# Fitting a helical minibinder to a Leptospira methyltransferase

The target, a TIGR04325 family methyltransferase from Leptospira, presents a largely nonpolar helical surface bordered by polar and charged groups. A binder must cover the oily side chains while leaving their polar neighbors with hydrogen-bonding partners or access to water.

The target sequence, possibly one domain of the protein, is: MIKRLFGFLWNKERKVEITFTGNYATWDEASTICSGYDSDIIINKVKESLELVRDGKAIYERDSVIFDNIEYSQPLLVGLLFASALNGGKLKVLDFGGSVGSSYFQNRKFLSKLPLVEWSIVEQEKMVSIGKLEFENKELRFFHTIDEAVKNRQPETVILSSVLPYIKNPYEVLALIKSFNFETIIVDRTPFFIKDLPDRITIETVPPEIYIAKYPAWFFNYKTFLDFLSDKYELVESFESNDHYSLVDAEIIYRALIFKRKI

The starting minibinder, 81 residues long, is: MSSSSSSDRDEFIPLFLELLRRQMKSRSPKQSEKKLSLIMKILKKGFKSLEELKEFFEENPDFNFDDDDDDDDEEFLKKLE

All structures and effects described here are computed predictions, untested by experiment.

Initially, the binder's first helix lays Ile13, Phe16, Leu17, Leu20 and Met24 across a target surface that includes Val78, Leu81, Phe82, Ala85 and Val236. Its second helix adds Leu36, Met40 and Leu43, reaching the target's Leu77, Phe110 and Leu114.

## 1. M40L

The M40L mutant leaves predicted affinity about the same and is not retained. Met40, in the binder's second helix, contacts the target's Leu81, Phe110, Lys113 and Leu114. The shorter, branched leucine keeps only Phe110 and Lys113, suggesting that methionine's full reach is dispensable.

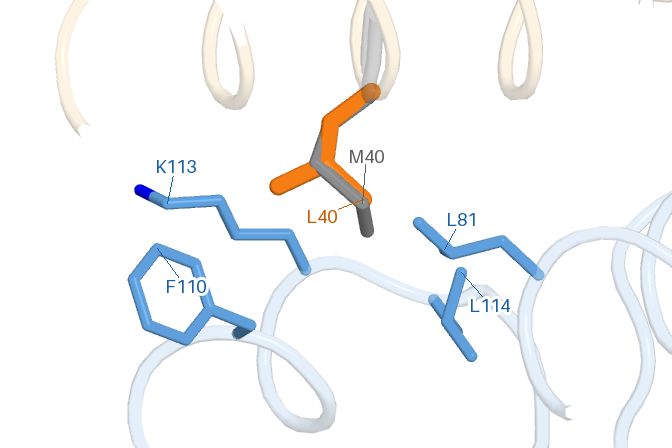
M40L beside target Leu81, Phe110, Lys113 and Leu114, with the old side chain gray, the new one orange and target residues blue. Each close-up shows one of several predicted models, with close polar atoms joined by dashes; the text follows the consensus of the predictions, so the two can differ.

## 2. K34R

With K34R, the calculation shows no appreciable change, so Lys34 stays. Neither lysine nor arginine at this second-helix position makes a lasting target contact, and the substitution preserves the positive charge.

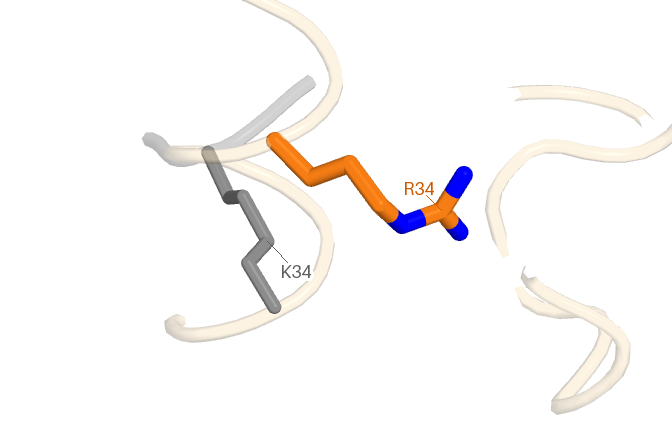
K34R, with no target residue close enough to be drawn.

## 3. Q23Y

Q23Y is predicted to boost binding, and this mutant becomes the best design so far. Gln23, in the binder's first helix, hydrogen-bonds to the backbone of target Tyr72, while its own backbone bonds to Ser73. Tyr23 trades these for a hydrogen bond to the target's Gln74 and close contact with Gln74 and Val78.

Tyrosine plausibly suits this boundary because its ring can cover nonpolar surface while its hydroxyl accommodates a polar neighbor. The predicted gain comes even though binder Met24 loses contact with target Ser73, and binder Met40 with target Phe110.

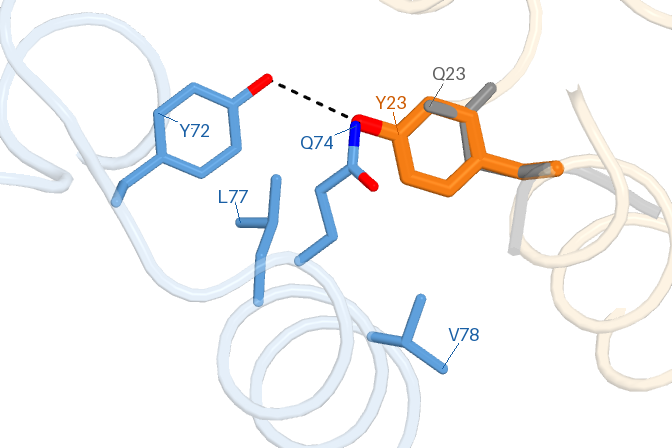
Q23Y with target Tyr72, Gln74, Leu77 and Val78.

## 4. S6Q+F47I

S6Q+F47I brings a predicted gain, and both substitutions join Tyr23 in the best design so far. Neither binder position, 6 in the first helix or 47 in a loop, touches the target consistently before or after. Elsewhere, binder Leu43 gains contact with target Gly89, while binder Arg21 stops nestling against target Glu237 and binder Glu33 loses its salt bridge to target Lys109.

These contacts do not readily explain the result. A small shift in how the helices sit is possible, but neither substitution can be credited alone.

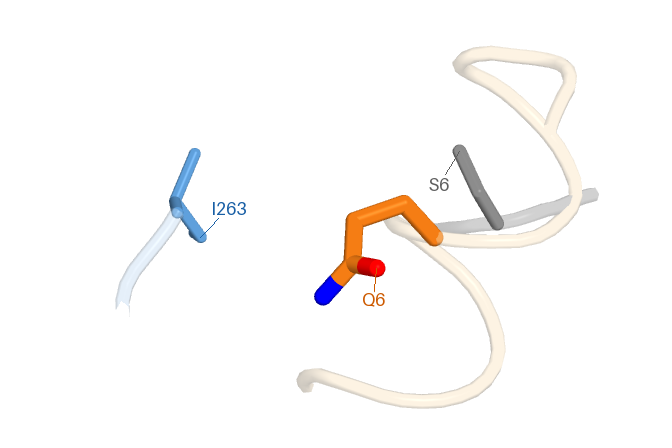
S6Q near target Ile263, with the old binder superimposed on the new pose.

## 5. F16M

Predicted binding holds steady with F16M, which is not carried forward. In the best design so far, first-helix Phe16 rests against the target's Ala85, and methionine does likewise. An aromatic ring appears unnecessary for covering this small nonpolar side chain.

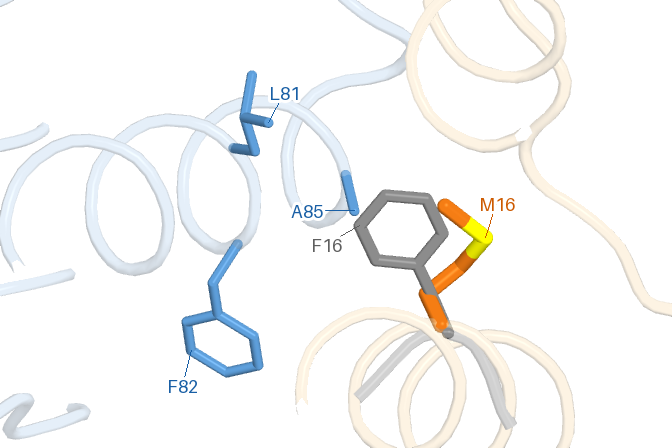
F16M with target Leu81, Phe82 and Ala85.

## 6. K48Q

K48Q is neither favored nor disfavored by the calculation, and Lys48 remains. This binder loop residue grazes the target's Gly88, whereas glutamine settles against it. Meanwhile, binder Arg21 loses a hydrogen bond to the backbone of target Val236. The closer loop contact brings no net predicted benefit.

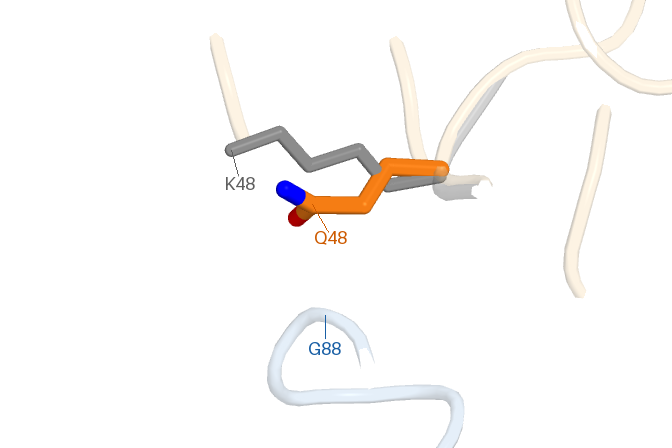
K48Q beside target Gly88.

## 7. F63Y

The F63Y mutant shows little change in predicted affinity and is set aside. The substitution adds a hydroxyl to a ring in a binder loop, but neither side chain engages the target in a sustained way.

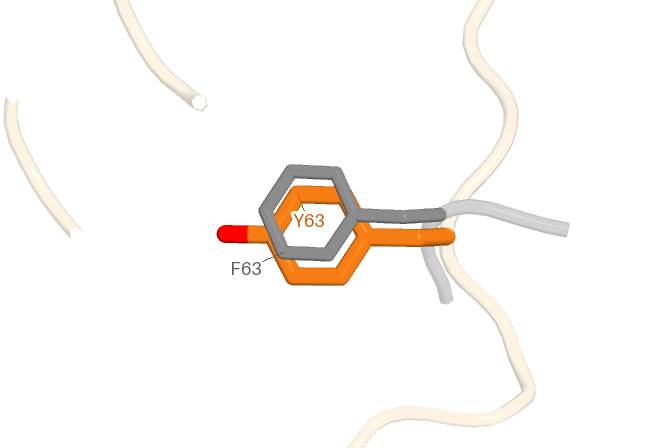
F63Y, with no target residue within drawing range.

## 8. D69A+D71E

Together, D69A+D71E have no clear predicted effect, and neither is kept. One removes a negative charge from a binder loop, and the other lengthens an acidic side chain in the fourth helix. Both positions lack persistent target contacts before and after, which probably explains the indifference.

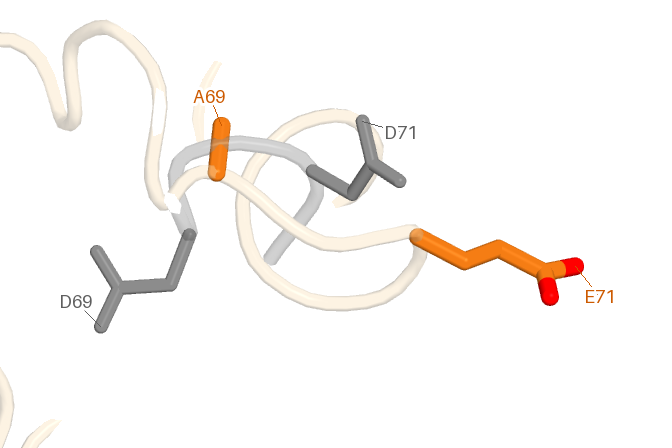
D69A+D71E, with the old binder superimposed on the new pose and no target residue near enough to show.

## 9. K44G

For K44G, predicted affinity is essentially unchanged, so lysine stays. Position 44, in the binder's second helix, only brushes the target's Lys113 and Pro115, with or without a side chain. Lysine seems to contribute little there, although glycine generally makes helices less stable.

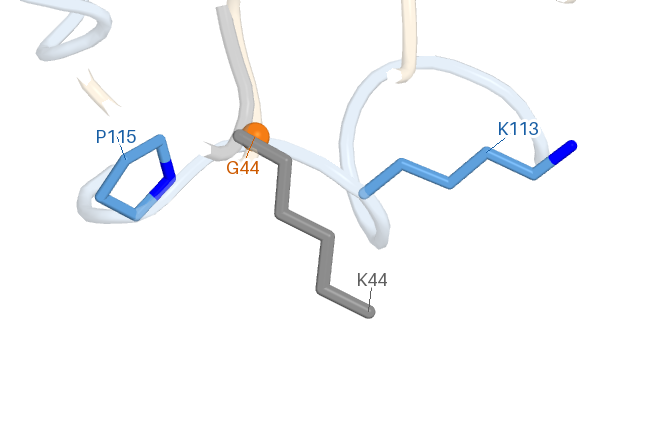
K44G near target Lys113 and Pro115.

## 10. R9Y+K48Q

The calculation puts R9Y+K48Q about level with the best design so far, and the pair is not adopted. Arg9, in the binder's first helix, lies against target Leu86, hydrogen-bonds to its backbone and forms a salt bridge with Glu183. Uncharged Tyr9 keeps only the hydrogen bond, while binder Gln48 again sits against target Gly88. This mutant alone cannot show whether one substitution offsets the other.

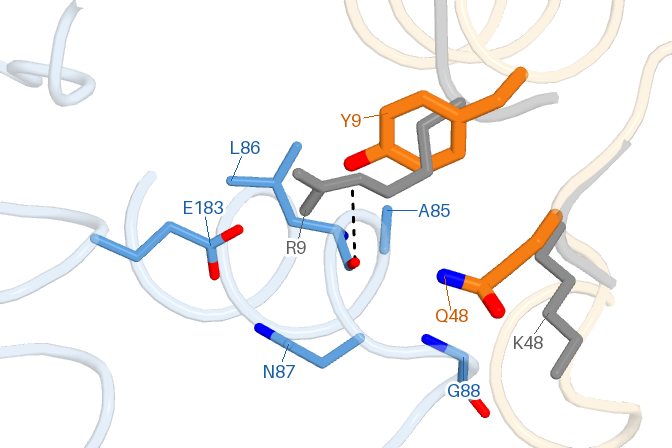
R9Y+K48Q with target Ala85, Leu86, Asn87, Gly88 and Glu183.

## 11. R9Y

Alone, R9Y also leaves predicted binding much as it was, and Arg9 is retained. Tyr9 now merely skims target Leu86, with neither the hydrogen bond nor the salt bridge, and binder Arg21 loses its bond to target Val236. Arg9's interactions therefore appear dispensable even without Gln48, perhaps because water competes well for these polar groups.

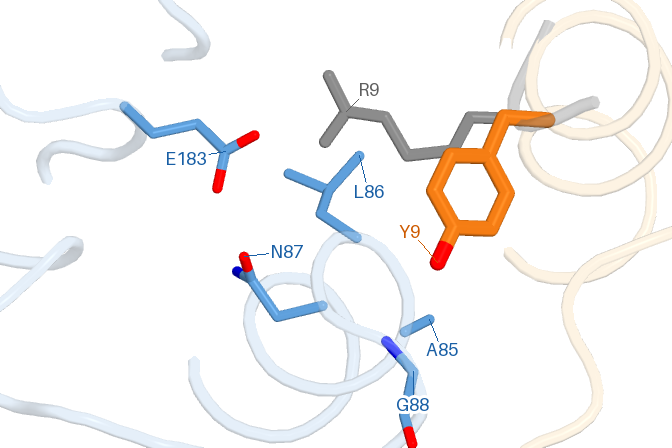
R9Y with target Ala85, Leu86, Asn87, Gly88 and Glu183.

## 12. M40L

M40L, now made alongside Gln6, Tyr23 and Ile47, again gives no evident predicted gain or loss, and Met40 stays. Leucine keeps target Lys113 but gives up Leu81, Phe110 and Leu114, and binder Arg21's bond to target Val236 disappears. The position seems to tolerate either nonpolar side chain despite their different reach.

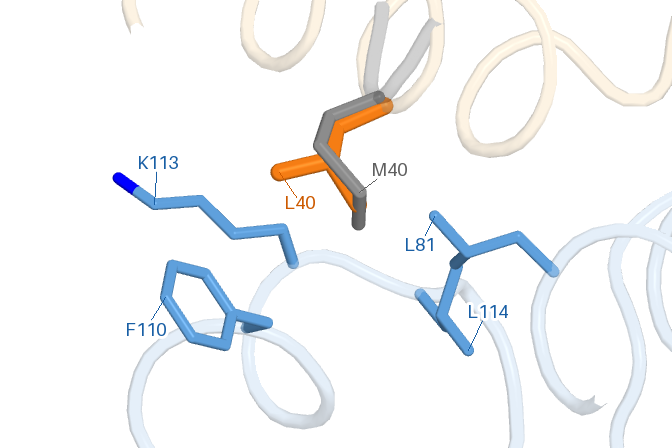
M40L with target Leu81, Phe110, Lys113 and Leu114.

## 13. Y23S

Y23S is predicted to diminish binding, so Tyr23 remains. Serine makes no lasting target contact, forfeiting the hydrogen bond to Gln74 and the coverage of Gln74 and Val78. Binder Arg21 also trades its bond to target Val236 for closer contact with Glu237.

A hydroxyl alone is evidently insufficient. Serine is probably too short, while the original glutamine forms hydrogen bonds without covering Val78. Tyrosine supplies both reach and a broad nonpolar face.

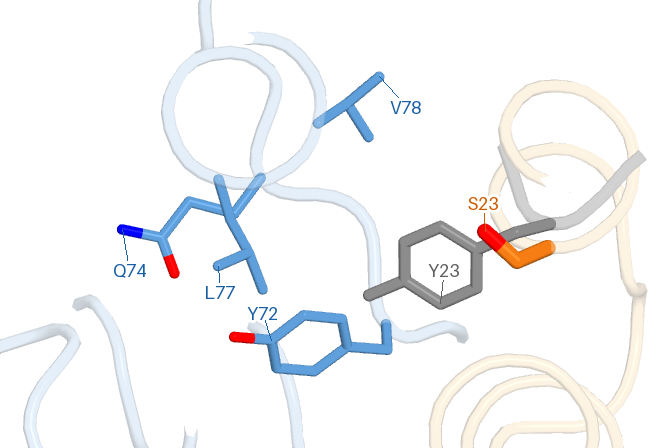
Y23S with target Tyr72, Gln74, Leu77 and Val78.

## 14. Q6N

Predicted affinity scarcely moves with Q6N, and Gln6 is kept. Neither amide holds a target contact from this first-helix position. Glutamine's extra length seems unimportant, but the source of the predicted gain from S6Q+F47I remains unresolved.

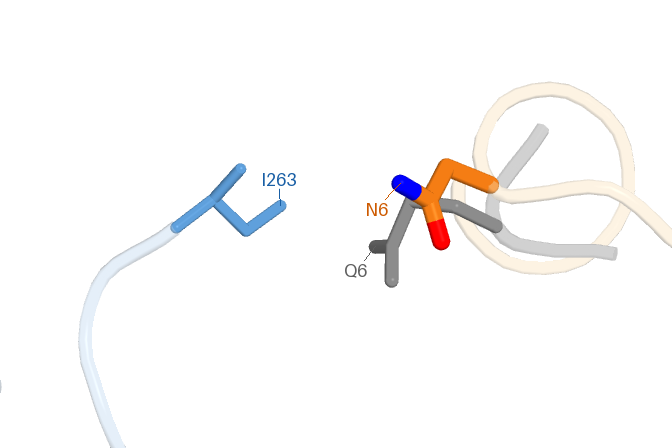
Q6N near target Ile263.

## What the target asks of a binder

The best design overall carries S6Q+Q23Y+F47I. It is favored over the start by a large margin in the calculation, and its interface is predicted with confidence.

Its sequence is: MSSSSQSDRDEFIPLFLELLRRYMKSRSPKQSEKKLSLIMKILKKGIKSLEELKEFFEENPDFNFDDDDDDDDEEFLKKLE

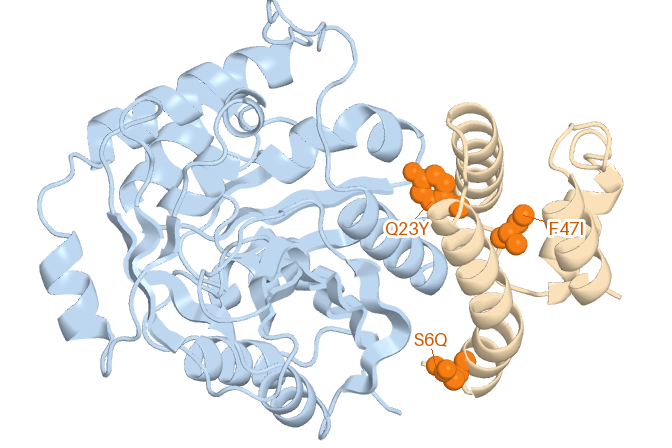
The final complex, with the target pale blue, the binder pale orange and the substituted side chains as orange spheres.

The predictions favor a continuous nonpolar face spanning two binder helices. On the first, Ile13, Phe16, Leu17, Leu20 and Met24 cover the target's Pro75, Val78, Leu81, Phe82, Ala85, Leu86, Val236 and Phe239. On the second, Leu36, Met40 and Leu43 extend coverage to the target's Leu77, Phe110 and Leu114. Methionine serves about as well at binder position 16, as does leucine at 40; the other nonpolar preferences are inferred from contacts alone.

At the edges, binder Arg9 and Arg21 pair with target Glu183 and Glu237, though Arg9 appears replaceable. Gln6 and Ile47 are favored as a pair for unclear reasons, while the substitutions tried at other peripheral positions offer no predicted benefit.

The clearest predicted preference is at binder position 23, where tyrosine can hydrogen-bond to target Gln74 while covering Val78. The choice to avoid there is a short side chain such as serine, which reaches neither.